# What dUTP diphosphatase asks of a minibinder

The target is dUTP diphosphatase.

Target sequence: MKIRIKYFEGATKLKKIAKGNWIDVYSSKELFVPEGDRAMIPLGFALELPSGYEAHLAPRSSTFKTWGIIQTNSVGVVDDTYIGDNDQWHIPVYCLKGHDSKDGVTGTLIKCGDKIGQFRIMEVMPELEFEEVESFGNQDRGGFGTTGTR

Starting minibinder: GEEEDLDEFLEKVRSMGFEGFDEDYLEMMKEELEEAPTEEERYDVMKRKLAYLALNGEISITLKEIEELAEEAKEKGLTYKQFFLEILREFKQ

Folding the sequences together gives this model.
Amino acid sequence: MKIRIKYFEGATKLKKIAKGNWIDVYSSKELFVPEGDRAMIPLGFALELPSGYEAHLAPRSSTFKTWGIIQTNSVGVVDDTYIGDNDQWHIPVYCLKGHDSKDGVTGTLIKCGDKIGQFRIMEVMPELEFEEVESFGNQDRGGFGTTGTR
Amino acid sequence: GEEEDLDEFLEKVRSMGFEGFDEDYLEMMKEELEEAPTEEERYDVMKRKLAYLALNGEISITLKEIEELAEEAKEKGLTYKQFFLEILREFKQ
Repeated sequence: MKIRIKYFEGATKLKKIAKGNWIDVYSSKELFVPEGDRAMIPLGFALELPSGYEAHLAPRSSTFKTWGIIQTNSVGVVDDTYIGDNDQWHIPVYCLKGHDSKDGVTGTLIKCGDKIGQFRIMEVMPELEFEEVESFGNQDRGGFGTTGTR
Repeated sequence: GEEEDLDEFLEKVRSMGFEGFDEDYLEMMKEELEEAPTEEERYDVMKRKLAYLALNGEISITLKEIEELAEEAKEKGLTYKQFFLEILREFKQ
């Protein structure tokens, strides 16, 4: 599958990946996020998703340890309508635990080119219709914590 | 006040064109202001957002000046919205 991509100022170009791996994304800007505050980290690209495809944008396993930030929307969903020339991707973050300081303020410094997240592309969910029933006729698996608690 | 609703205020802020204040950031700011129960707490939100812009080079004001001007604005009876807009207009780079 070939996907058109447009880069903005400060972008780190995305890398072609092996099948099954998520694609790393990079901050396109230097940004200081004060502890206890939020920010939008620009990723420096817009992407023309094919019709019927969406993207899921998430932090990396090292994100909190490295910058003390969390992604405020948990997983960013980018649908196939966010395909305009100026529809730049961003990661919304909250700085919970900053390890940097600027002008006496504790926070986190995000540098241009920092590997700040990752995404994958997938087909949109198929059309669904729910049929309400009283019973499935299946045996219960068992309750939470009944099969493998410590 | 009640007569300038929060959406009108945020549209004024958006129209000023700060890079750090995109649509998602302003929605976050709206939530923070709605969660602040007192005028004093809403002033604190405004000071933090001014500090954010100053720390990222979008306005030409020091953190000390933000504190001093906030106290001045309160003494003059300005609302948190009036304070914010005055600083943004005065110190935009």

Every structure here is a computed model, and every outcome is a predicted change in binding, not one measured in a lab.

## 1. A54->K

Should A54->K be avoided?

Prediction: Not necessarily; it's neutral, and the starting design stays the best so far. Binder position 54 is on the third helix, where the alanine has no steady contact with the target. The new lysine only grazes the target's D103, a loop residue. The charges are opposite, but the touch is probably too slight to matter.

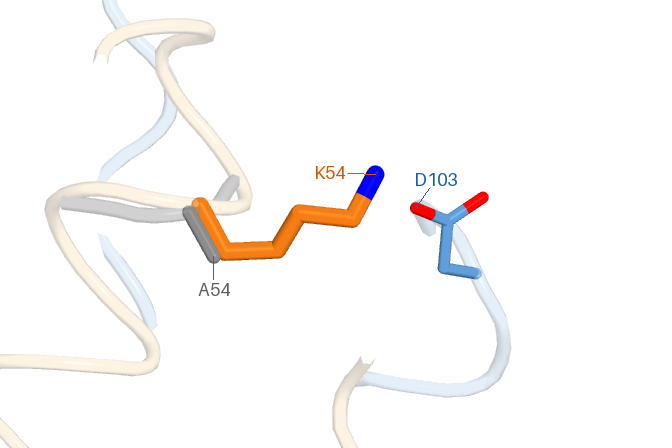
Mutation A54->K, with the old side chain in gray, the new one in orange and the target's D103 in blue. Only one of the repeated predictions is pictured each time, with dashes for its possible hydrogen bonds; the description keeps to bonds found in a majority of the models.

## 2. E19->R + Y52->I

How's binding affected by E19->R + Y52->I?

Prediction: Negatively; this mutant falls behind the starting design, which remains the best. In that design, E19, on a binder loop, forms a salt bridge with the target's K29, and Y52, on the third helix, lies against P34 and A39. The model gives no reliable placement for either new side chain. Arginine would bring positive charge towards K29, and isoleucine gives up an aromatic ring. Either could plausibly hurt, and this pair can't say which does.

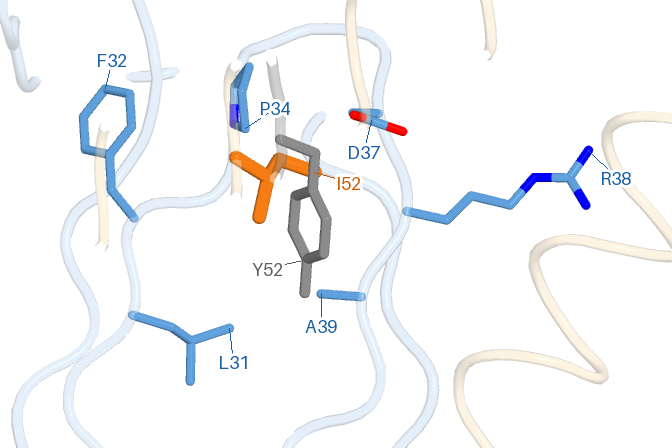
Mutation Y52->I, shown with the target's L31, F32, P34, D37, R38 and A39.

## 3. G20->K

Will G20->K let the binder engage the target more strongly?

Prediction: Yes, far more strongly, so K20 is carried forward in the new best design. Position 20 is on a binder loop, and its glycine has no steady target contact. The lysine's side chain hydrogen-bonds to the backbone of the target's E30 and rests against L31. Nearby, E19 now also packs against K29, while D24 gains a hydrogen bond and packing with H90. A likely reason is that a long side chain with a polar end can reach a surface that glycine, with no side chain, cannot.

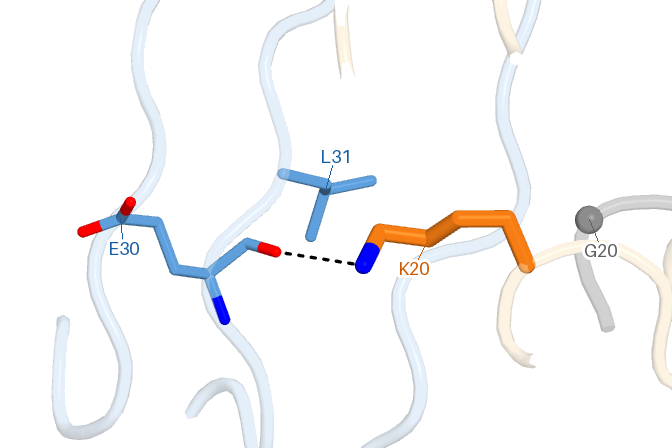
Mutation G20->K, shown with the target's E30 and L31.

## 4. E19->K

Does E19->K reduce the binder's affinity for the target?

Prediction: Yes, affinity seems to decrease, and the best design so far keeps E19. That glutamate, next to K20 in the loop, both packs against the target's K29 and forms a salt bridge with it. K19 keeps only a hydrogen bond from its own backbone to K29. Farther away, Y52 loses its packing on A39. The probable problem is charge: an attractive pair has become two lysines side by side.

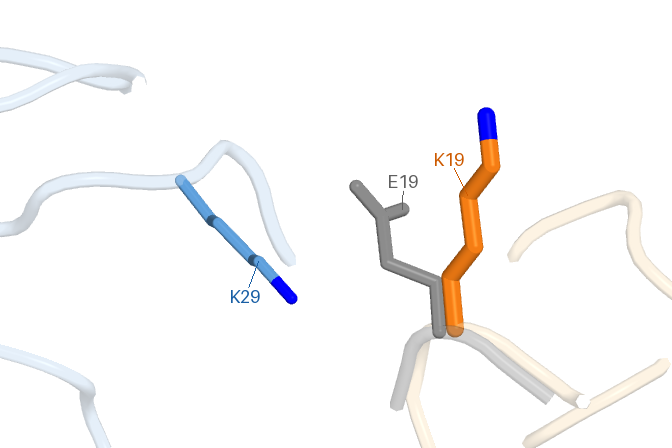
Mutation E19->K, shown with the target's K29.

## 5. E32->Y

Should E32->Y be avoided?

Prediction: Yes, binding drops sharply, and E32 stays in the best design so far. This glutamate, on the binder's second helix, has mixed surroundings. It is uncomfortably near the target's D37, which is also negative, yet it packs against R38 and forms a salt bridge with it. The model can't place Y32 dependably, so the new contacts are unknown. One plausible cost is the lost negative charge beside R38, which neutral tyrosine cannot replace.

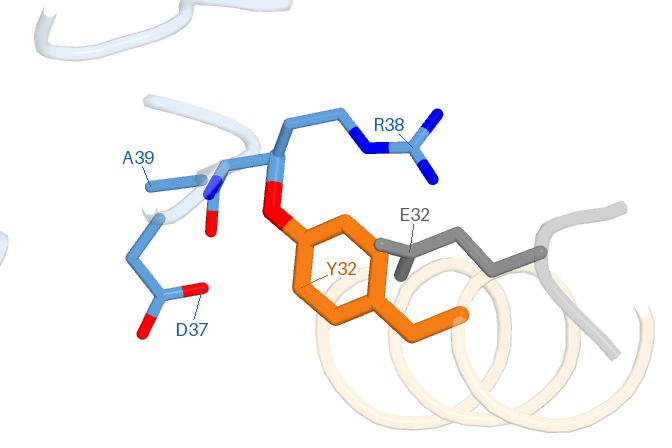
Mutation E32->Y, shown with the target's D37, R38 and A39.

## 6. A54->K, now alongside K20

How's binding affected by A54->K in the best design so far?

Prediction: Positively; K54 joins K20 in the new best design. The same mutation was neutral in the starting design, where the lysine merely brushed D103. Here it forms a salt bridge with that target residue, a contact alanine cannot make. The firmer pairing of opposite charges probably helps, though the contacts don't show why it firms up in this background.

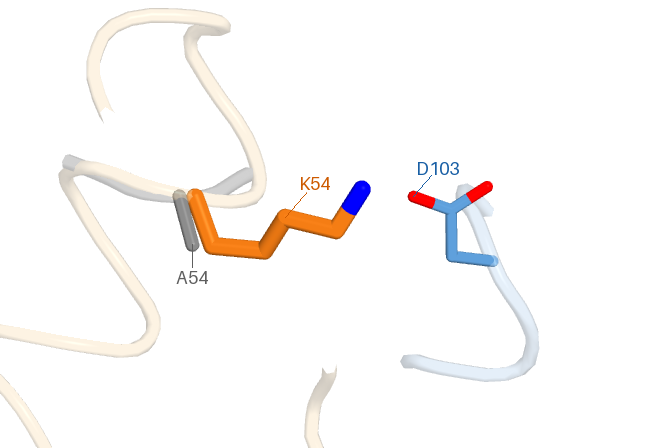
Mutation A54->K in the design carrying K20, shown with the target's D103.

## 7. Y52->F + L55->A

Will Y52->F + L55->A let the binder engage the target more strongly?

Prediction: No, far less strongly, and the best design so far keeps both original residues. These positions lie close together on the third helix. Y52 has only light contact with the target, whereas F52 packs against L31 and P34. L55 packs against F32, P34, K102, D103 and V105; A55 keeps only F32 and V105, along with the backbone hydrogen bond to K102. K54 and L63 pick up packing on V105, but E19, D22 and Y25 each lose a contact elsewhere. Alanine's smaller size may leave the surface poorly filled, but the two mutations aren't separated here.

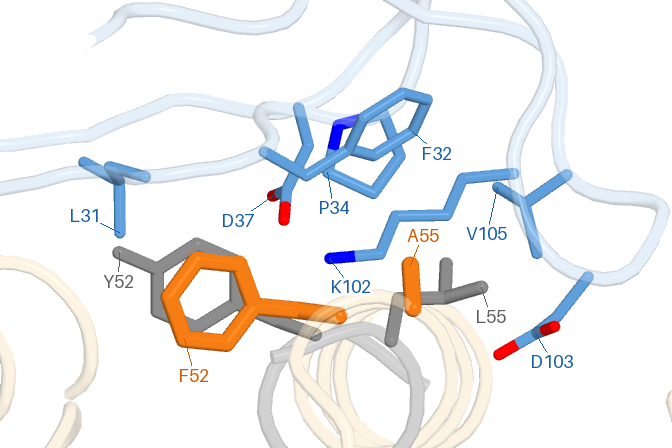
Mutations Y52->F and L55->A, shown with the target's L31, F32, P34, D37, K102, D103 and V105.

## 8. D22->N

Does D22->N reduce the binder's affinity for the target?

Prediction: Yes, affinity seems to decrease, and D22 stays in the best design so far. Position 22 is on the same loop as K20. Aspartate hydrogen-bonds to the target's H90, and so does asparagine, so the direct contact survives. The losses are at its neighbors: K20 no longer bonds to the backbone of E30, and D24 lets go of H90. Y25 gains packing on A39. Removing the negative charge may unsettle this region, but the contacts don't show how.

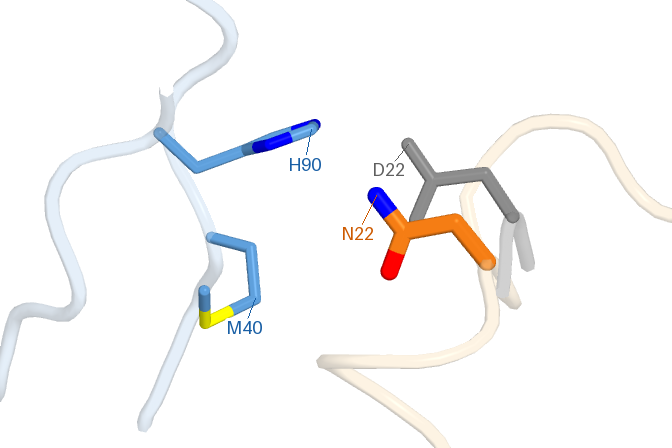
Mutation D22->N, shown with the target's M40 and H90.

## 9. K49->Y

Should K49->Y be avoided?

Prediction: Yes, binding drops sharply, and the best design so far keeps K49. On the third helix, this lysine forms a salt bridge with the target's D37. Y49 has no steady target contact. R48 also loses its packing on D37, and E35 its salt bridge with R38. Y25 gains packing on A39 and a side-chain hydrogen bond to the backbone of M40, apparently too little to compensate. The simplest reading is that D37 needs a positive partner, and tyrosine has no such charge.

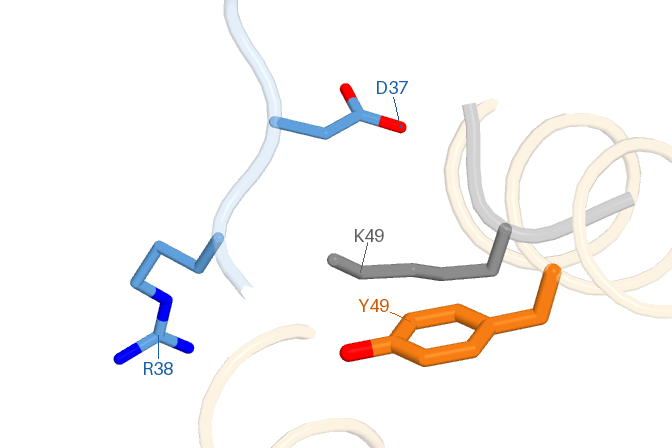
Mutation K49->Y, shown with the target's D37 and R38.

## 10. D24->A

How's binding affected by D24->A?

Prediction: Positively; A24 joins K20 and K54 in the new best design. Position 24 is on the second helix, where aspartate packs against the target's M40 and H90 and hydrogen-bonds to H90. Alanine keeps the packing but gives up the bond, and E32 loses its salt bridge with R38. On contacts alone, a gain is surprising. Perhaps a small nonpolar side chain simply suits the space beside M40 better than a charged one.

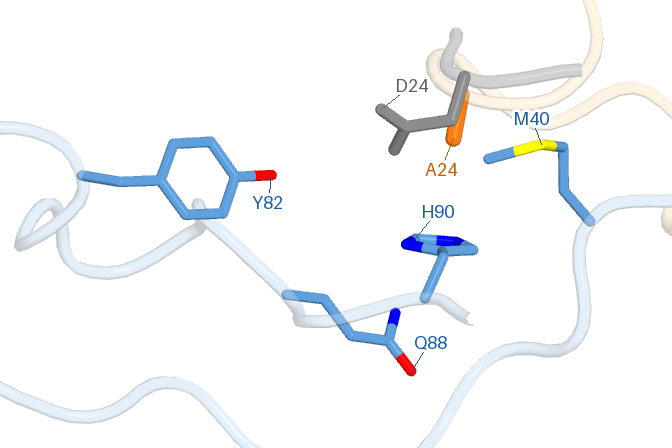
Mutation D24->A, shown with the target's M40, Y82, Q88 and H90.

## 11. Y80->F

Will Y80->F let the binder engage the target more strongly?

Prediction: No, about as strongly, so the best design so far is unchanged. Y80 is on the fifth helix, without steady target contact, and F80 has none either. The mutation removes a hydroxyl group but keeps the ring. With the target out of reach, little change is to be expected.

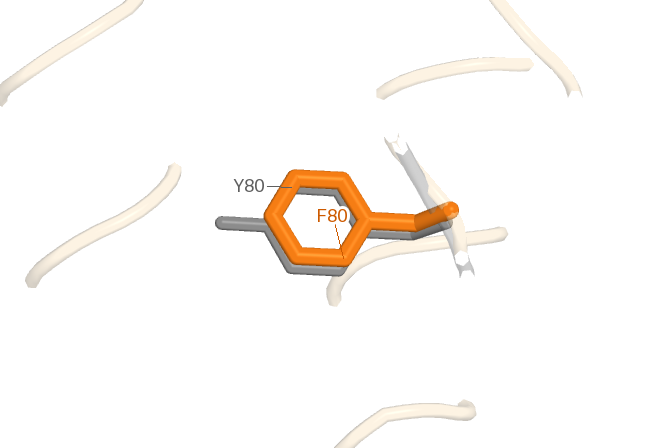
Mutation Y80->F, with no target residue close enough to be drawn.

## 12. L55->V + K81->A

Does L55->V + K81->A reduce the binder's affinity for the target?

Prediction: No, affinity seems steady, and neither mutation is carried forward. V55 gives up leucine's packing on the target's K102 and D103 but keeps F32, V105 and the backbone hydrogen bond to K102. Around it, Y52 packs against P34, K54 against D103 and L63 against V105. Position 81, on the fifth helix, has no steady target contact before or after. The new packing may offset what the smaller valine loses.

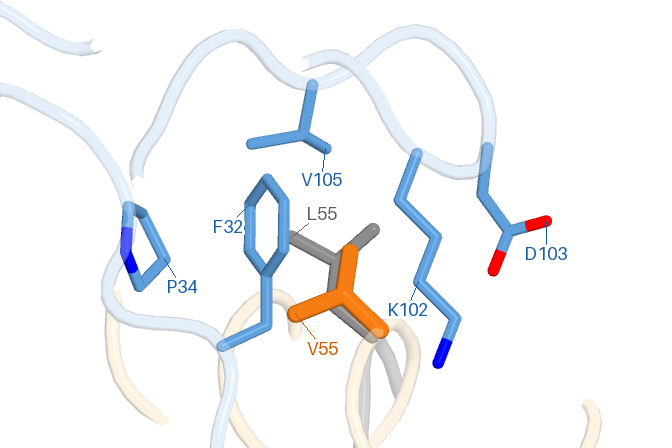
Mutation L55->V from the paired mutant, shown with the target's F32, P34, K102, D103 and V105.

## 13. L55->V

Should L55->V be avoided?

Prediction: Not necessarily; it's neutral, and the best design so far still has L55. Valine alone makes the same trade as in the previous mutant: less contact with K102 and D103, and the same new packing from Y52, K54 and L63. E19 also loses its packing on K29. Since the result matches the paired mutant's, K81->A appears to add little.

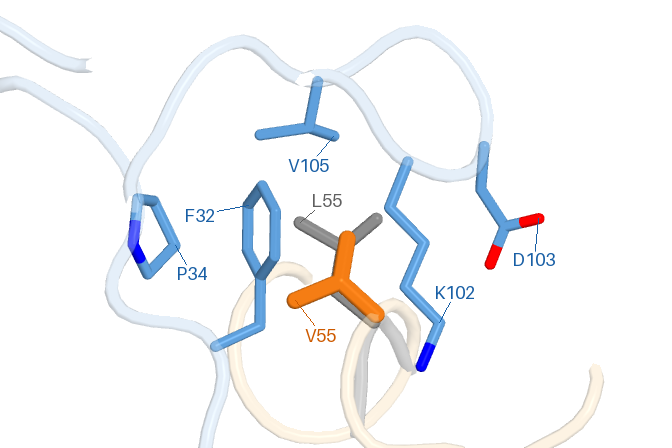
Mutation L55->V on its own, shown with the target's F32, P34, K102, D103 and V105.

## 14. M28->D

How's binding affected by M28->D?

Prediction: Negatively, so M28 stays in the best design so far. On the second helix, methionine packs against the target's R38, A39 and M40. D28 gains a salt bridge with R38 but keeps packing only on M40. E32 now pairs with R38 too, while E35 stops doing so. The likely lesson is that one more negative charge near R38 doesn't repay the loss of a long, nonpolar side chain.

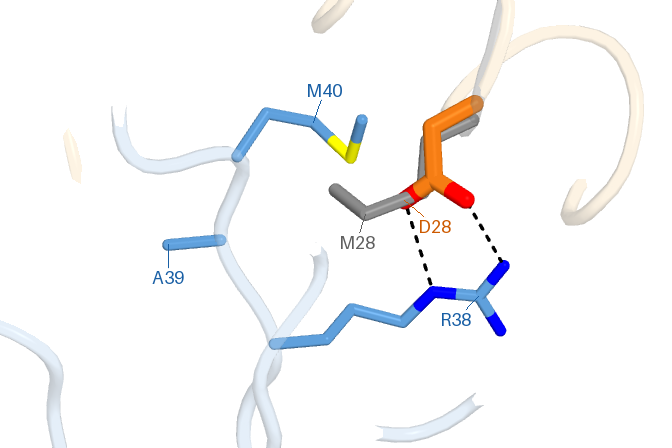
Mutation M28->D, shown with the target's R38, A39 and M40.

## 15. A51->V + L55->V

Will A51->V + L55->V let the binder engage the target more strongly?

Prediction: Yes, more strongly, and both valines enter the new best design. A51, on the third helix, has no steady target contact, whereas V51 packs against V105. V55 keeps F32, V105 and its backbone bond to K102, while K54 packs against D103 and L63 against V105. Because L55->V alone is neutral, the gain probably depends on V51 adding nonpolar surface, either by itself or together with V55. A51->V alone isn't tested.

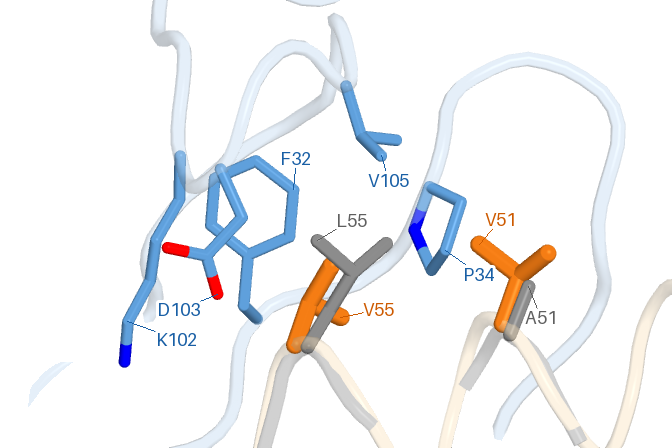
Mutations A51->V and L55->V, shown with the target's F32, P34, K102, D103 and V105.

## The overall best design

The last mutant is the overall best, predicted to bind far better than the starting design. It carries G20->K, D24->A, A51->V, A54->K and L55->V.

Final minibinder: GEEEDLDEFLEKVRSMGFEKFDEAYLEMMKEELEEAPTEEERYDVMKRKLVYLKVNGEISITLKEIEELAEEAKEKGLTYKQFFLEILREFKQ

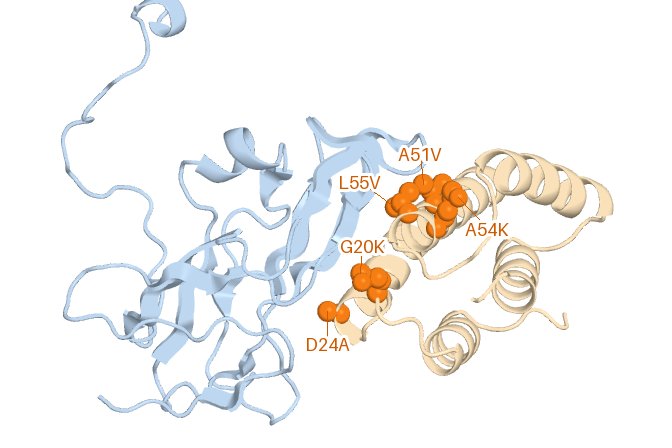
The whole final complex, with the target in pale blue, the binder in pale orange and the side chains that differ from the start as orange spheres.

## What this target wants from a binder

The predictions favor matching charge along the target's edges. Binder position 19 should be acidic to face K29; lysine there is predicted to hurt, and arginine did no better in a pair. Position 20 wants a lysine that reaches E30 and L31. Position 49 needs its lysine for D37, and lysine at 54 can pair with D103, though its benefit appeared only once K20 was present.

On the second helix, keep glutamate at 32 and methionine at 28, near R38. Tyrosine at 32 and aspartate at 28 are both disfavored. Beside M40 and H90, alanine is preferred to aspartate at 24, yet aspartate is preferred to asparagine at 22.

Around F32 and V105, the third helix needs modest nonpolar side chains. Valine serves as well as leucine at 55, and valine at 51 looks useful alongside it. Alanine at 55 is suspect, but it was tried only together with Y52->F. Position 52 itself remains open, since both of its replacements came in pairs.

Above all, avoid placing positive charge against K29 or giving up the positive charge that faces D37.